Replacements in a minibinder against a DUF192 domain

The target is a DUF192 domain-containing protein from Elusimicrobiota.

Target sequence: MKCTLKRTGEVLAKEVEIANTYFTRLKGLMFRRGLEPGKGLLLDPCPQIHTCFMRFNIDAVFFNKDGLVLYVAEQMKPWRFGRFVRGSRYTLELPGGTLAGRVKKGDEVLLS

Starting minibinder: QEEEEIDFDDSAEELKEKAYEALETGDEEPVNEVKAMLNKLIEKYKDHPIGNMLKGILKLFKEEVRERREERERQ

Computed backbone of the complex, before any changes:
Amino acid sequence: MKCTLKRTGEVLAKEVEIANTYFTRLKGLMFRRGLEPGKGLLLDPCPQIHTCFMRFNIDAVFFNKDGLVLYVAEQMKPWRFGRFVRGSRYTLELPGGTLAGRVKKGDEVLLS
Amino acid sequence: QEEEEIDFDDSAEELKEKAYEALETGDEEPVNEVKAMLNKLIEKYKDHPIGNMLKGILKLFKEEVRERREERERQ
Repeated sequence: MKCTLKRTGEVLAKEVEIANTYFTRLKGLMFRRGLEPGKGLLLDPCPQIHTCFMRFNIDAVFFNKDGLVLYVAEQMKPWRFGRFVRGSRYTLELPGGTLAGRVKKGDEVLLS
Repeated sequence: QEEEEIDFDDSAEELKEKAYEALETGDEEPVNEVKAMLNKLIEKYKDHPIGNMLKGILKLFKEEVRERREERERQ
């Protein structure tokens, strides 16, 4: 599965892993040494994230069931709790620096 | 509707260092220190939704420590 930005056709992630149980969503990327470029983790459902026990920064895209981007966090450091994003069905976590300002609230993303 | 990132300030740096030591070594002291620090955070946030998340995070840490200890014993 991949994720693309509809406005530009840009690929945000080529290989997206899905976490769709309570503990897989909570664990997320905990204890991992990194996340390879082109990879991402989709948390489903997920209105809030944390970075406890992470070893690297992430970018995160929060979007609703229709692919509408509600919030973007870039370069989120380890050992943080993010804001609660009302209406977010999904959060896509990416290696820190992946977004580089390309995705903003109001954009649309596609999972394919 | 407060939308704020929670930063653990100086505690985050200490917890980060002890967490890495605990995971890399499995030694009882750093593992117990991480548990103690997480339990303090759980108490601090007992009336906040992240308190329940912290409880789950503690459980996941204990499981990861156990798994790494078992892996080291196989080597």

Every structure and effect here comes from comparing computed models, and none is measured.

1. Q: In the binder's N-terminal loop, E3 forms a salt bridge with target R83, while I6 packs against target F81 and shares a backbone hydrogen bond with it. Are E3D and I6K predicted to make this a better binder? A: No, a far worse one, so the starting design remains the baseline. The mutant has no reliable pose. A charged lysine against the F81 ring may be costly, though the two replacements are not separated.

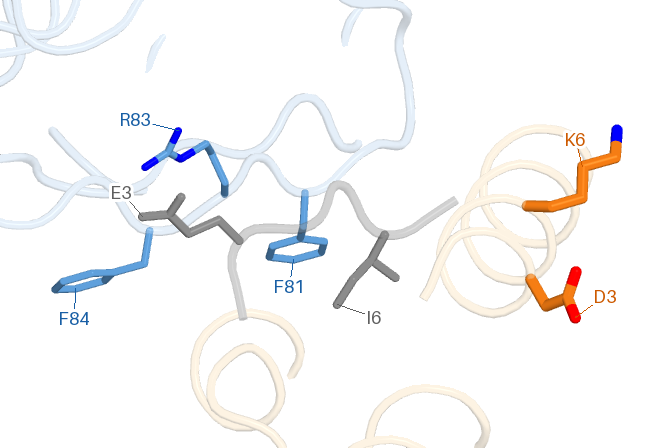
I6K and E3D laid onto the baseline pose near target F81, R83 and F84, with old side chains gray, new ones orange and target residues blue. Each close-up shows one of several predicted models, with close polar atoms joined by dashes; the text counts only contacts that most of the models share.

2. Q: Loop residue F8 rests on target C52, W79 and F81, and K16 in helix 1 on target W79. Do F8K and K16L improve predicted binding? A: No, they make it much worse. L16 touches target R55 and W79, but K8 finds no stable partner, and binder I6 and D7 lose their bonds to target F81 and R80. Removing a hydrophobic anchor probably unsettles the loop.

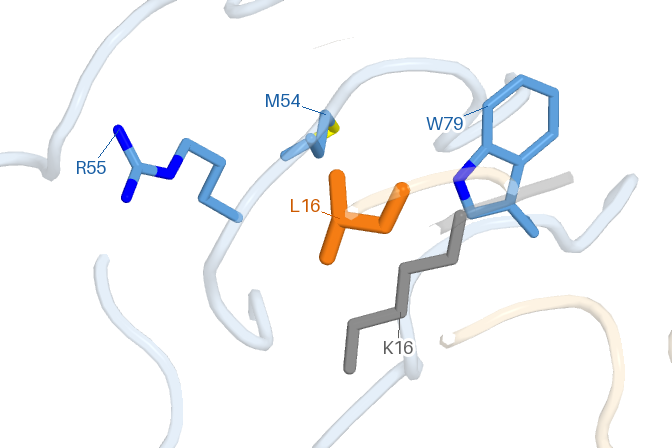
K16L beside target M54, R55 and W79.

3. Q: The binder's Q1 grazes target R86, and K59 in helix 3 lies against target F23. Assess whether Q1I and K59Q damage predicted binding. A: They don't; it is stable, and the baseline is kept. I1 packs against target R83, Q59 loses steady contact, and binder E24 gains a salt bridge with target R33. These changes may be minor or may cancel.

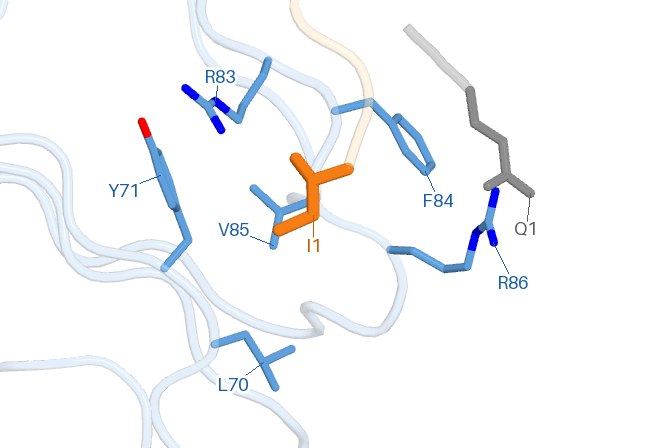
Q1I near target R83, F84 and R86, with the old binder laid onto the new pose.

4. Q: Loop residue E5 only brushes target F81, where its neighbor I6 packs and hydrogen-bonds. Are E5D and I6Q expected to make a better binder? A: No, a much worse one, with no dependable pose. As in mutant 1, a polar side chain replaces I6, which suggests that F81 needs a nonpolar partner here.

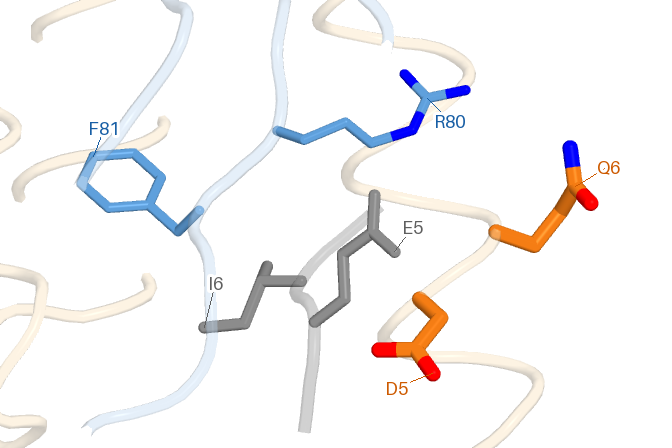
E5D and I6Q laid onto the baseline pose near target R80 and F81.

5. Q: In helix 3, G56 lightly touches target F23 and L26, and E64 lies against target F31. Do G56A and E64M improve modelled binding? A: No, it becomes far worse. A56 packs on target L26, and M64 on target K27 and F31. Meanwhile the loop slips: binder E4 takes over the backbone bond to target F81, and D7 leaves target R80. Added bulk may shift how the helix sits, but the local contacts do not explain the loss.

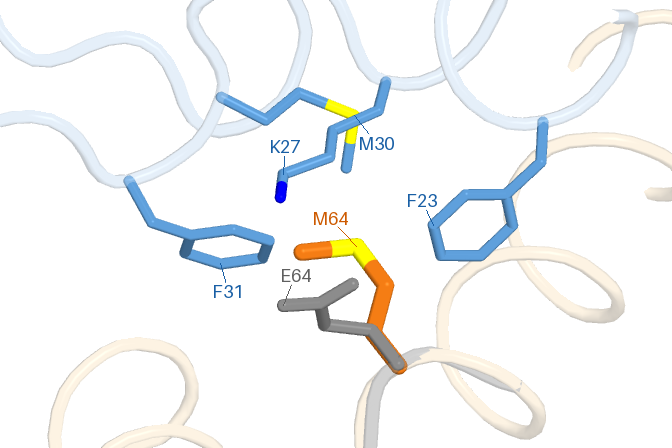
E64M near target K27 and F31, with the old binder laid onto the new pose.

6. Q: The binder's E4 skims target F81, G82 and R83. L15 in helix 1 touches target W79, L38 in helix 2 target F53, and E64 target F31. Assess whether E4D, L15F, L38W and E64V damage predicted binding. A: They do; it suffers. F15 and V64 keep their partners, and W38 spreads across target C52, F53 and W79. D4 replaces I6 in the backbone bond to target F81, and D7 loses target R80. The larger rings may crowd the interface, but no single replacement can be blamed.

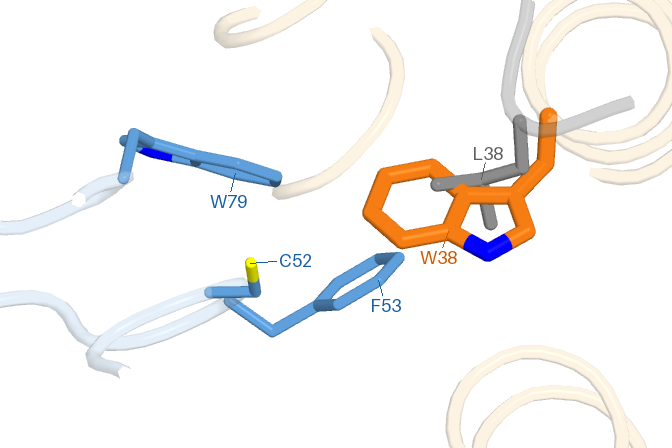
L38W beside target C52, F53 and W79.

7. Q: The binder's I6 holds target F81, and loop residue A12 grazes target W79 and R80. G56 brushes target F23 and L26, and K59 rests on F23. Are I6Y, A12T, G56M and K59W predicted to make a better binder? A: No, a worse one. Y6 keeps the packing but loses the backbone bond. T12 meets target W79, W59 stays on target F23, and M56 reaches target Y22, F23 and L26. Binder M53 loses target L26 and H50, and L60 loses target F23, so the new bulk may displace existing packing.

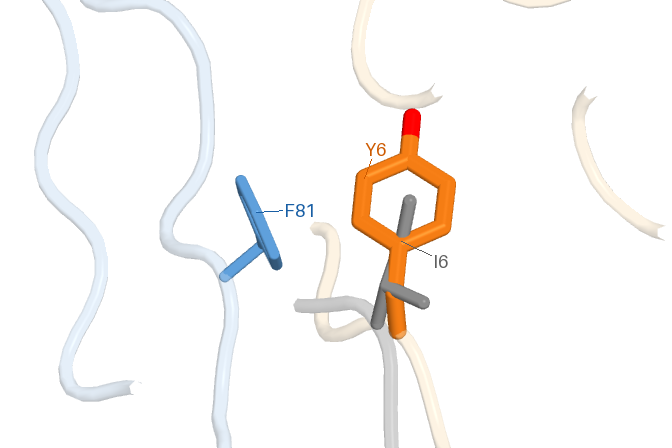
I6Y beside target F81.

8. Q: The binder's E3 pairs with target R83, and E64 touches target F31. Do E3Q and E64V improve predicted binding? A: No, they make it worse. Q3 moves to target A73 and M76 and hydrogen-bonds to the backbone of target E74, while V64 stays on F31. The lost charge pairing could matter, as could valine's poor fit to a helix.

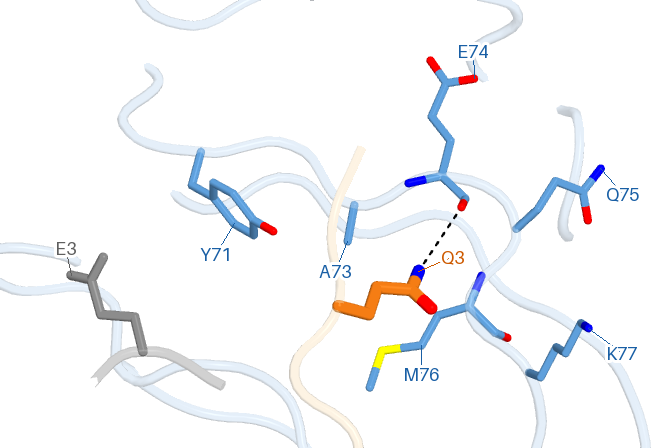
E3Q near target A73, E74 and M76, with the old binder laid onto the new pose.

9. Q: The binder's E3 bridges to target R83, and L15 packs against target W79. Assess whether E3D and L15F damage expected binding. A: They don't; it holds steady, and the baseline is unchanged. D3 lies against target R80, and F15 stays on W79. Binder E4 takes the backbone bond to target F81, and D7 leaves R80, so this slip need not be harmful in itself. The tolerance of E3D also points toward I6K as the trouble in mutant 1.

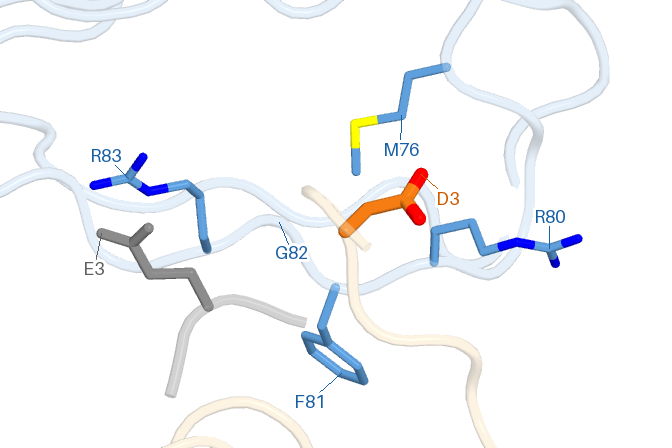
E3D near target R80, F81 and R83, with the old binder laid onto the new pose.

10. Q: Y20 in helix 1 packs against target R55, and E64 against target F31. Are Y20E and E64Q predicted to make a better binder? A: No, it is about the same, and the baseline stays. E20 has no lasting contact, and binder E24 loses its salt bridge to R55, while Q64 still touches F31. Neither the R55 contacts nor the charge at binder position 64 seems essential.

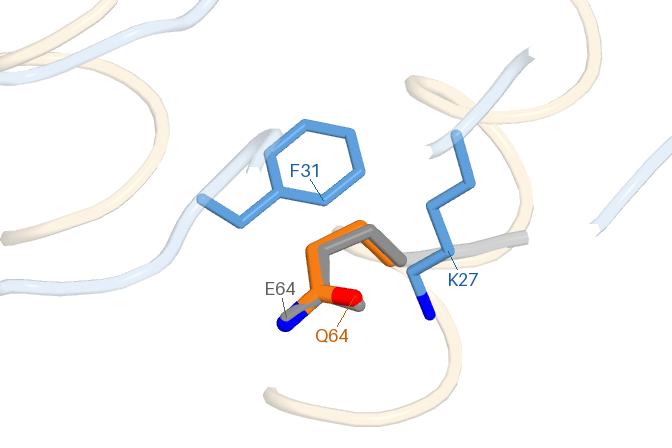
E64Q beside target K27 and F31.

11. Q: Loop residue D7 packs and forms a salt bridge with target R80, and binder K16 touches target W79. Do D7A and K16A improve modelled binding? A: No, they are roughly neutral and are not kept. A7 lets go of R80, while A16 still reaches W79. This salt bridge appears dispensable, perhaps because water competes for both charges.

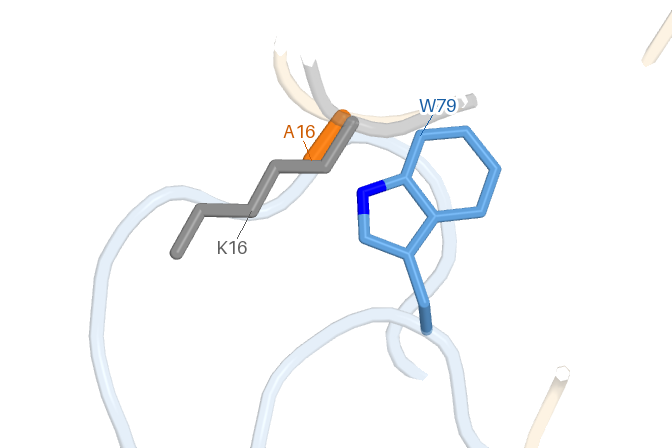
K16A beside target W79.

12. Q: The binder's I6 holds target F81, L23 in helix 1 and E64 both touch target F31, and L60 in helix 3 nestles among target F23, L26, K27, M30 and F31. Assess whether I6L, L23I, L60V and E64K damage predicted binding. A: They do, severely, and no credible pose emerges. Valine may underfill the site of L60, and K64 could repel target K27, but the four effects cannot be separated.

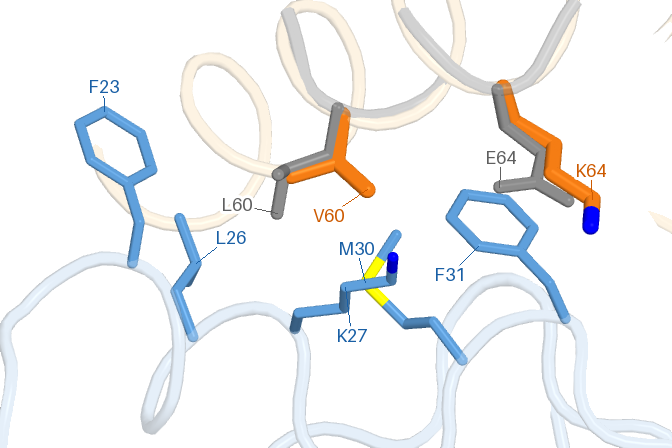
L60V and E64K laid onto the baseline pose near target F23, L26, K27, M30 and F31.

13. Q: In helix 1, L15 touches target W79 and L23 target F31. Are L15M and L23F expected to make a better binder? A: No, a worse one. M15 keeps W79, and F23 of the binder reaches target F53 as well as F31. Binder D7 stops packing on target R80, and E24 loses its bridge to target R55. Such losses are tolerated in earlier mutants, so the contacts leave this result unexplained.

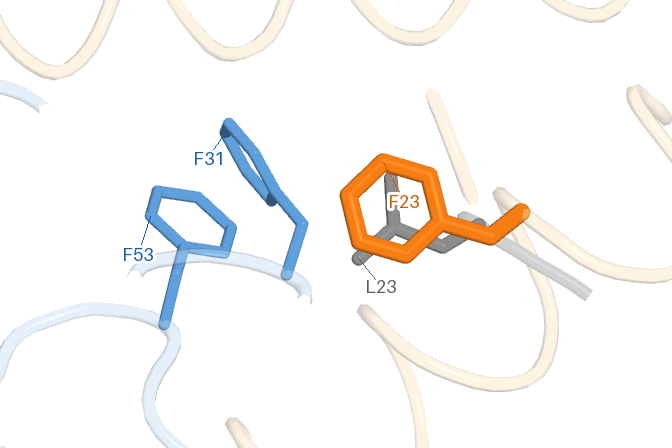
L23F beside target F31 and F53.

14. Q: The binder's E3 pairs with target R83, and F8 covers target C52, W79 and F81. Do E3D and F8L improve predicted binding? A: No, they are about neutral, and the baseline stands. D3 only grazes target R83 and F84, L8 packs on F81 alone, and binder I57 gains target M30. Set against mutant 2, this suggests that position 8 needs hydrophobicity more than a ring.

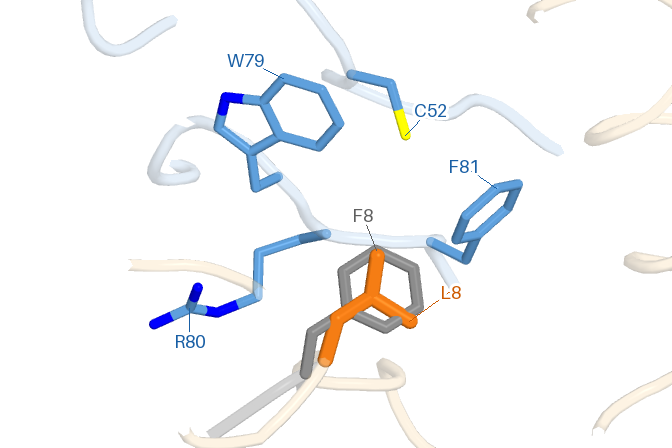
F8L beside target C52, W79, R80 and F81.

15. Q: The binder's E4 skims target F81, G82 and R83, and D7 pairs with target R80. In helix 3, L54 touches target F81 and F61 target F53. Assess whether E4L, D7E, L54I and F61Q damage modelled binding. A: They do; it weakens. L4 takes the backbone bond from I6, E7 has no steady partner, and binder K16 approaches the like charge of R80. I54 and Q61 keep their partners, but binder F8 loses F81 and V34 loses F53. Thinner hydrophobic cover on these two target rings is a plausible cause.

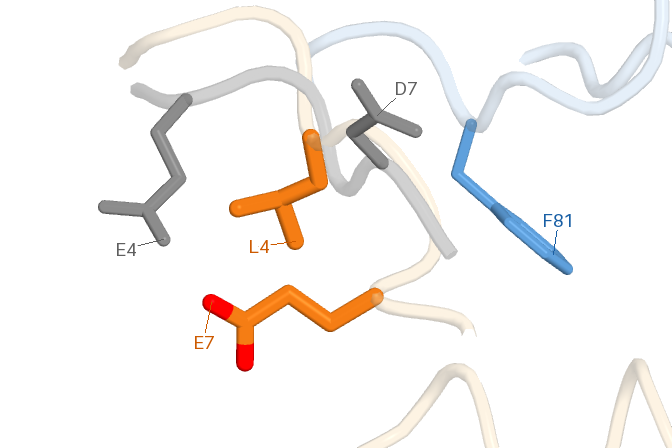
E4L and D7E near target F81, with the old binder laid onto the new pose.

16. Q: The binder's loop residues E13 and P49 make no consistent contact with the target. Are E13P and P49R predicted to make a better binder? A: Yes, and this mutant becomes the baseline. R49 packs against target Q48 and F84, while P13 stays out of contact. Binder F8 gains a backbone hydrogen bond with target W79, and Y20 also hydrogen-bonds to W79. Target F53 gains binder L23 and loses V34. Arginine may extend the interface and proline may stiffen its loop, but neither is tested alone.

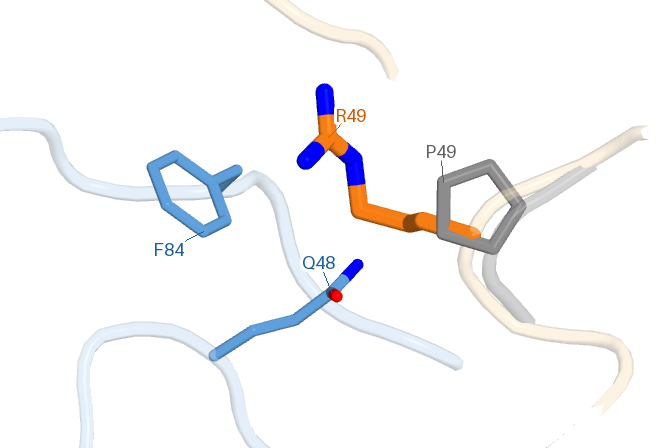
P49R beside target Q48 and F84.

17. Q: In this baseline, E3 grazes target R83 and F84, and I6 packs and hydrogen-bonds with target F81. F8 covers target C52, W79 and F81 and bonds to the W79 backbone, while E29 in helix 2 has no steady partner. Do E3D, I6V, F8L and E29A improve predicted binding? A: Yes, and all four enter the baseline. D3 forms a salt bridge with target R86, V6 and L8 keep the backbone bonds, and L8 packs on W79 and F81. A29 makes no stable contact. Smaller hydrophobic side chains may help the loop settle. Since E3D with F8L is neutral in mutant 14, the gain probably involves the other replacements or the new baseline.

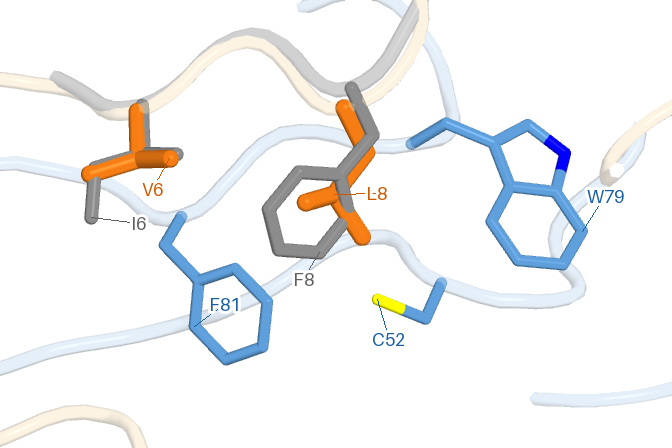
F8L and I6V beside target C52, W79 and F81.

18. Q: The binder's L15 touches target W79, and I50 in helix 3 touches target F81. Assess whether L15F and I50V damage expected binding. A: They do; it declines. Both keep their partners, and binder V34 regains target F53. Because L15F is tolerated in mutant 9, a looser fit of the shorter valine against F81 is a reasonable suspect, although the baseline differs.

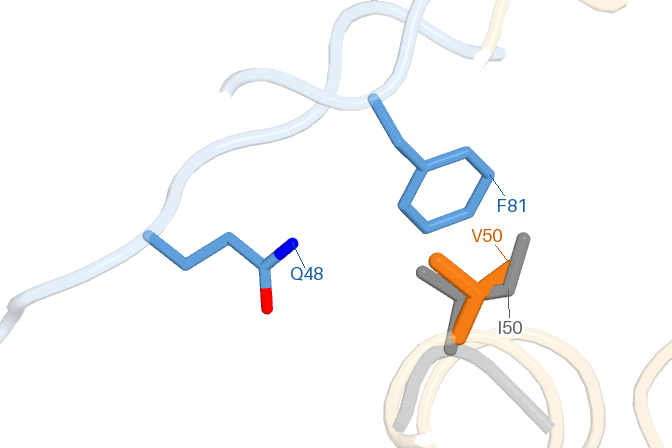
I50V beside target Q48 and F81.

19. Q: The binder's D3 pairs with target R86. Y20 packs on target R55 and W79 and hydrogen-bonds to W79 and the target M54 backbone. I57 in helix 3 spans target L26, M30, H50, C52, F53 and F81, and L60 meets target F23, L26, K27, M30 and F31. Are D3S, Y20F, I57M and L60Y predicted to make a better binder? A: No, a far worse one. S3 loses the salt bridge, and F20, lacking the hydroxyl, keeps only R55. M57 gives up L26 and F53, and Y60 gives up K27 and M30. Poorer fit in the hydrophobic center probably adds to the lost polar bonds.

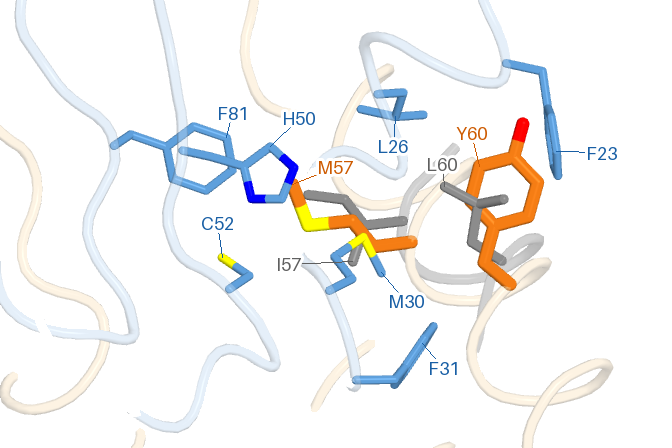
I57M and L60Y among target F23, L26, M30, F31, H50, C52 and F81.

The best design overall is mutant 17, which carries E3D, I6V, F8L, E13P, E29A and P49R. It has a confidently modelled interface and is predicted to bind better than the starting design.

Final sequence: QEDEEVDLDDSAPELKEKAYEALETGDEAPVNEVKAMLNKLIEKYKDHRIGNMLKGILKLFKEEVRERREERERQ

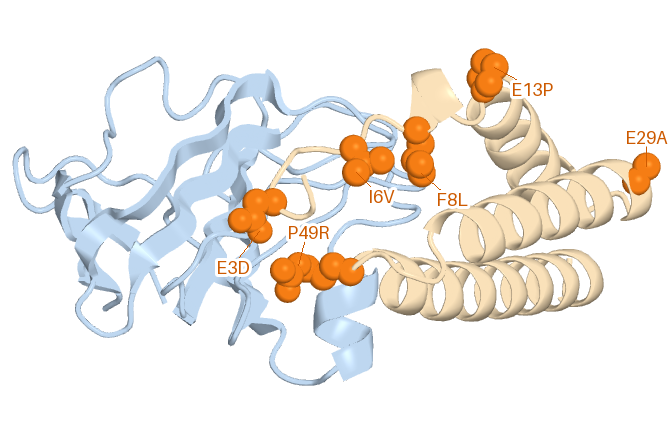
The final complex, with the target pale blue, the binder pale orange and side chains that differ from the start as orange spheres.

The predictions favor a close hydrophobic fit to target F23, L26, M30, F31, F53, W79 and F81. Binder I57 and L60 make the broadest contacts, supported by L15, A19, L23, L38, I50, M53, L54 and F61. Along target W79 to F81, the models favor a loop held by backbone hydrogen bonds, with valine or isoleucine at binder position 6 and leucine or phenylalanine at 8. Around this center, the best design has an acid at 3 for target R86, tyrosine at 20 for target M54 and W79, and arginine at 49 against target F84. The side chains at 7 and 16 appear more forgiving.

The predictions disfavor polar side chains at binder positions 6 and 8, added bulk at 56, hydrophobic replacements at 64, and reshaping I57 or L60. These cautions all come from combined replacements, so each is an inference. Extra contacts from larger side chains are no guarantee of better predicted binding.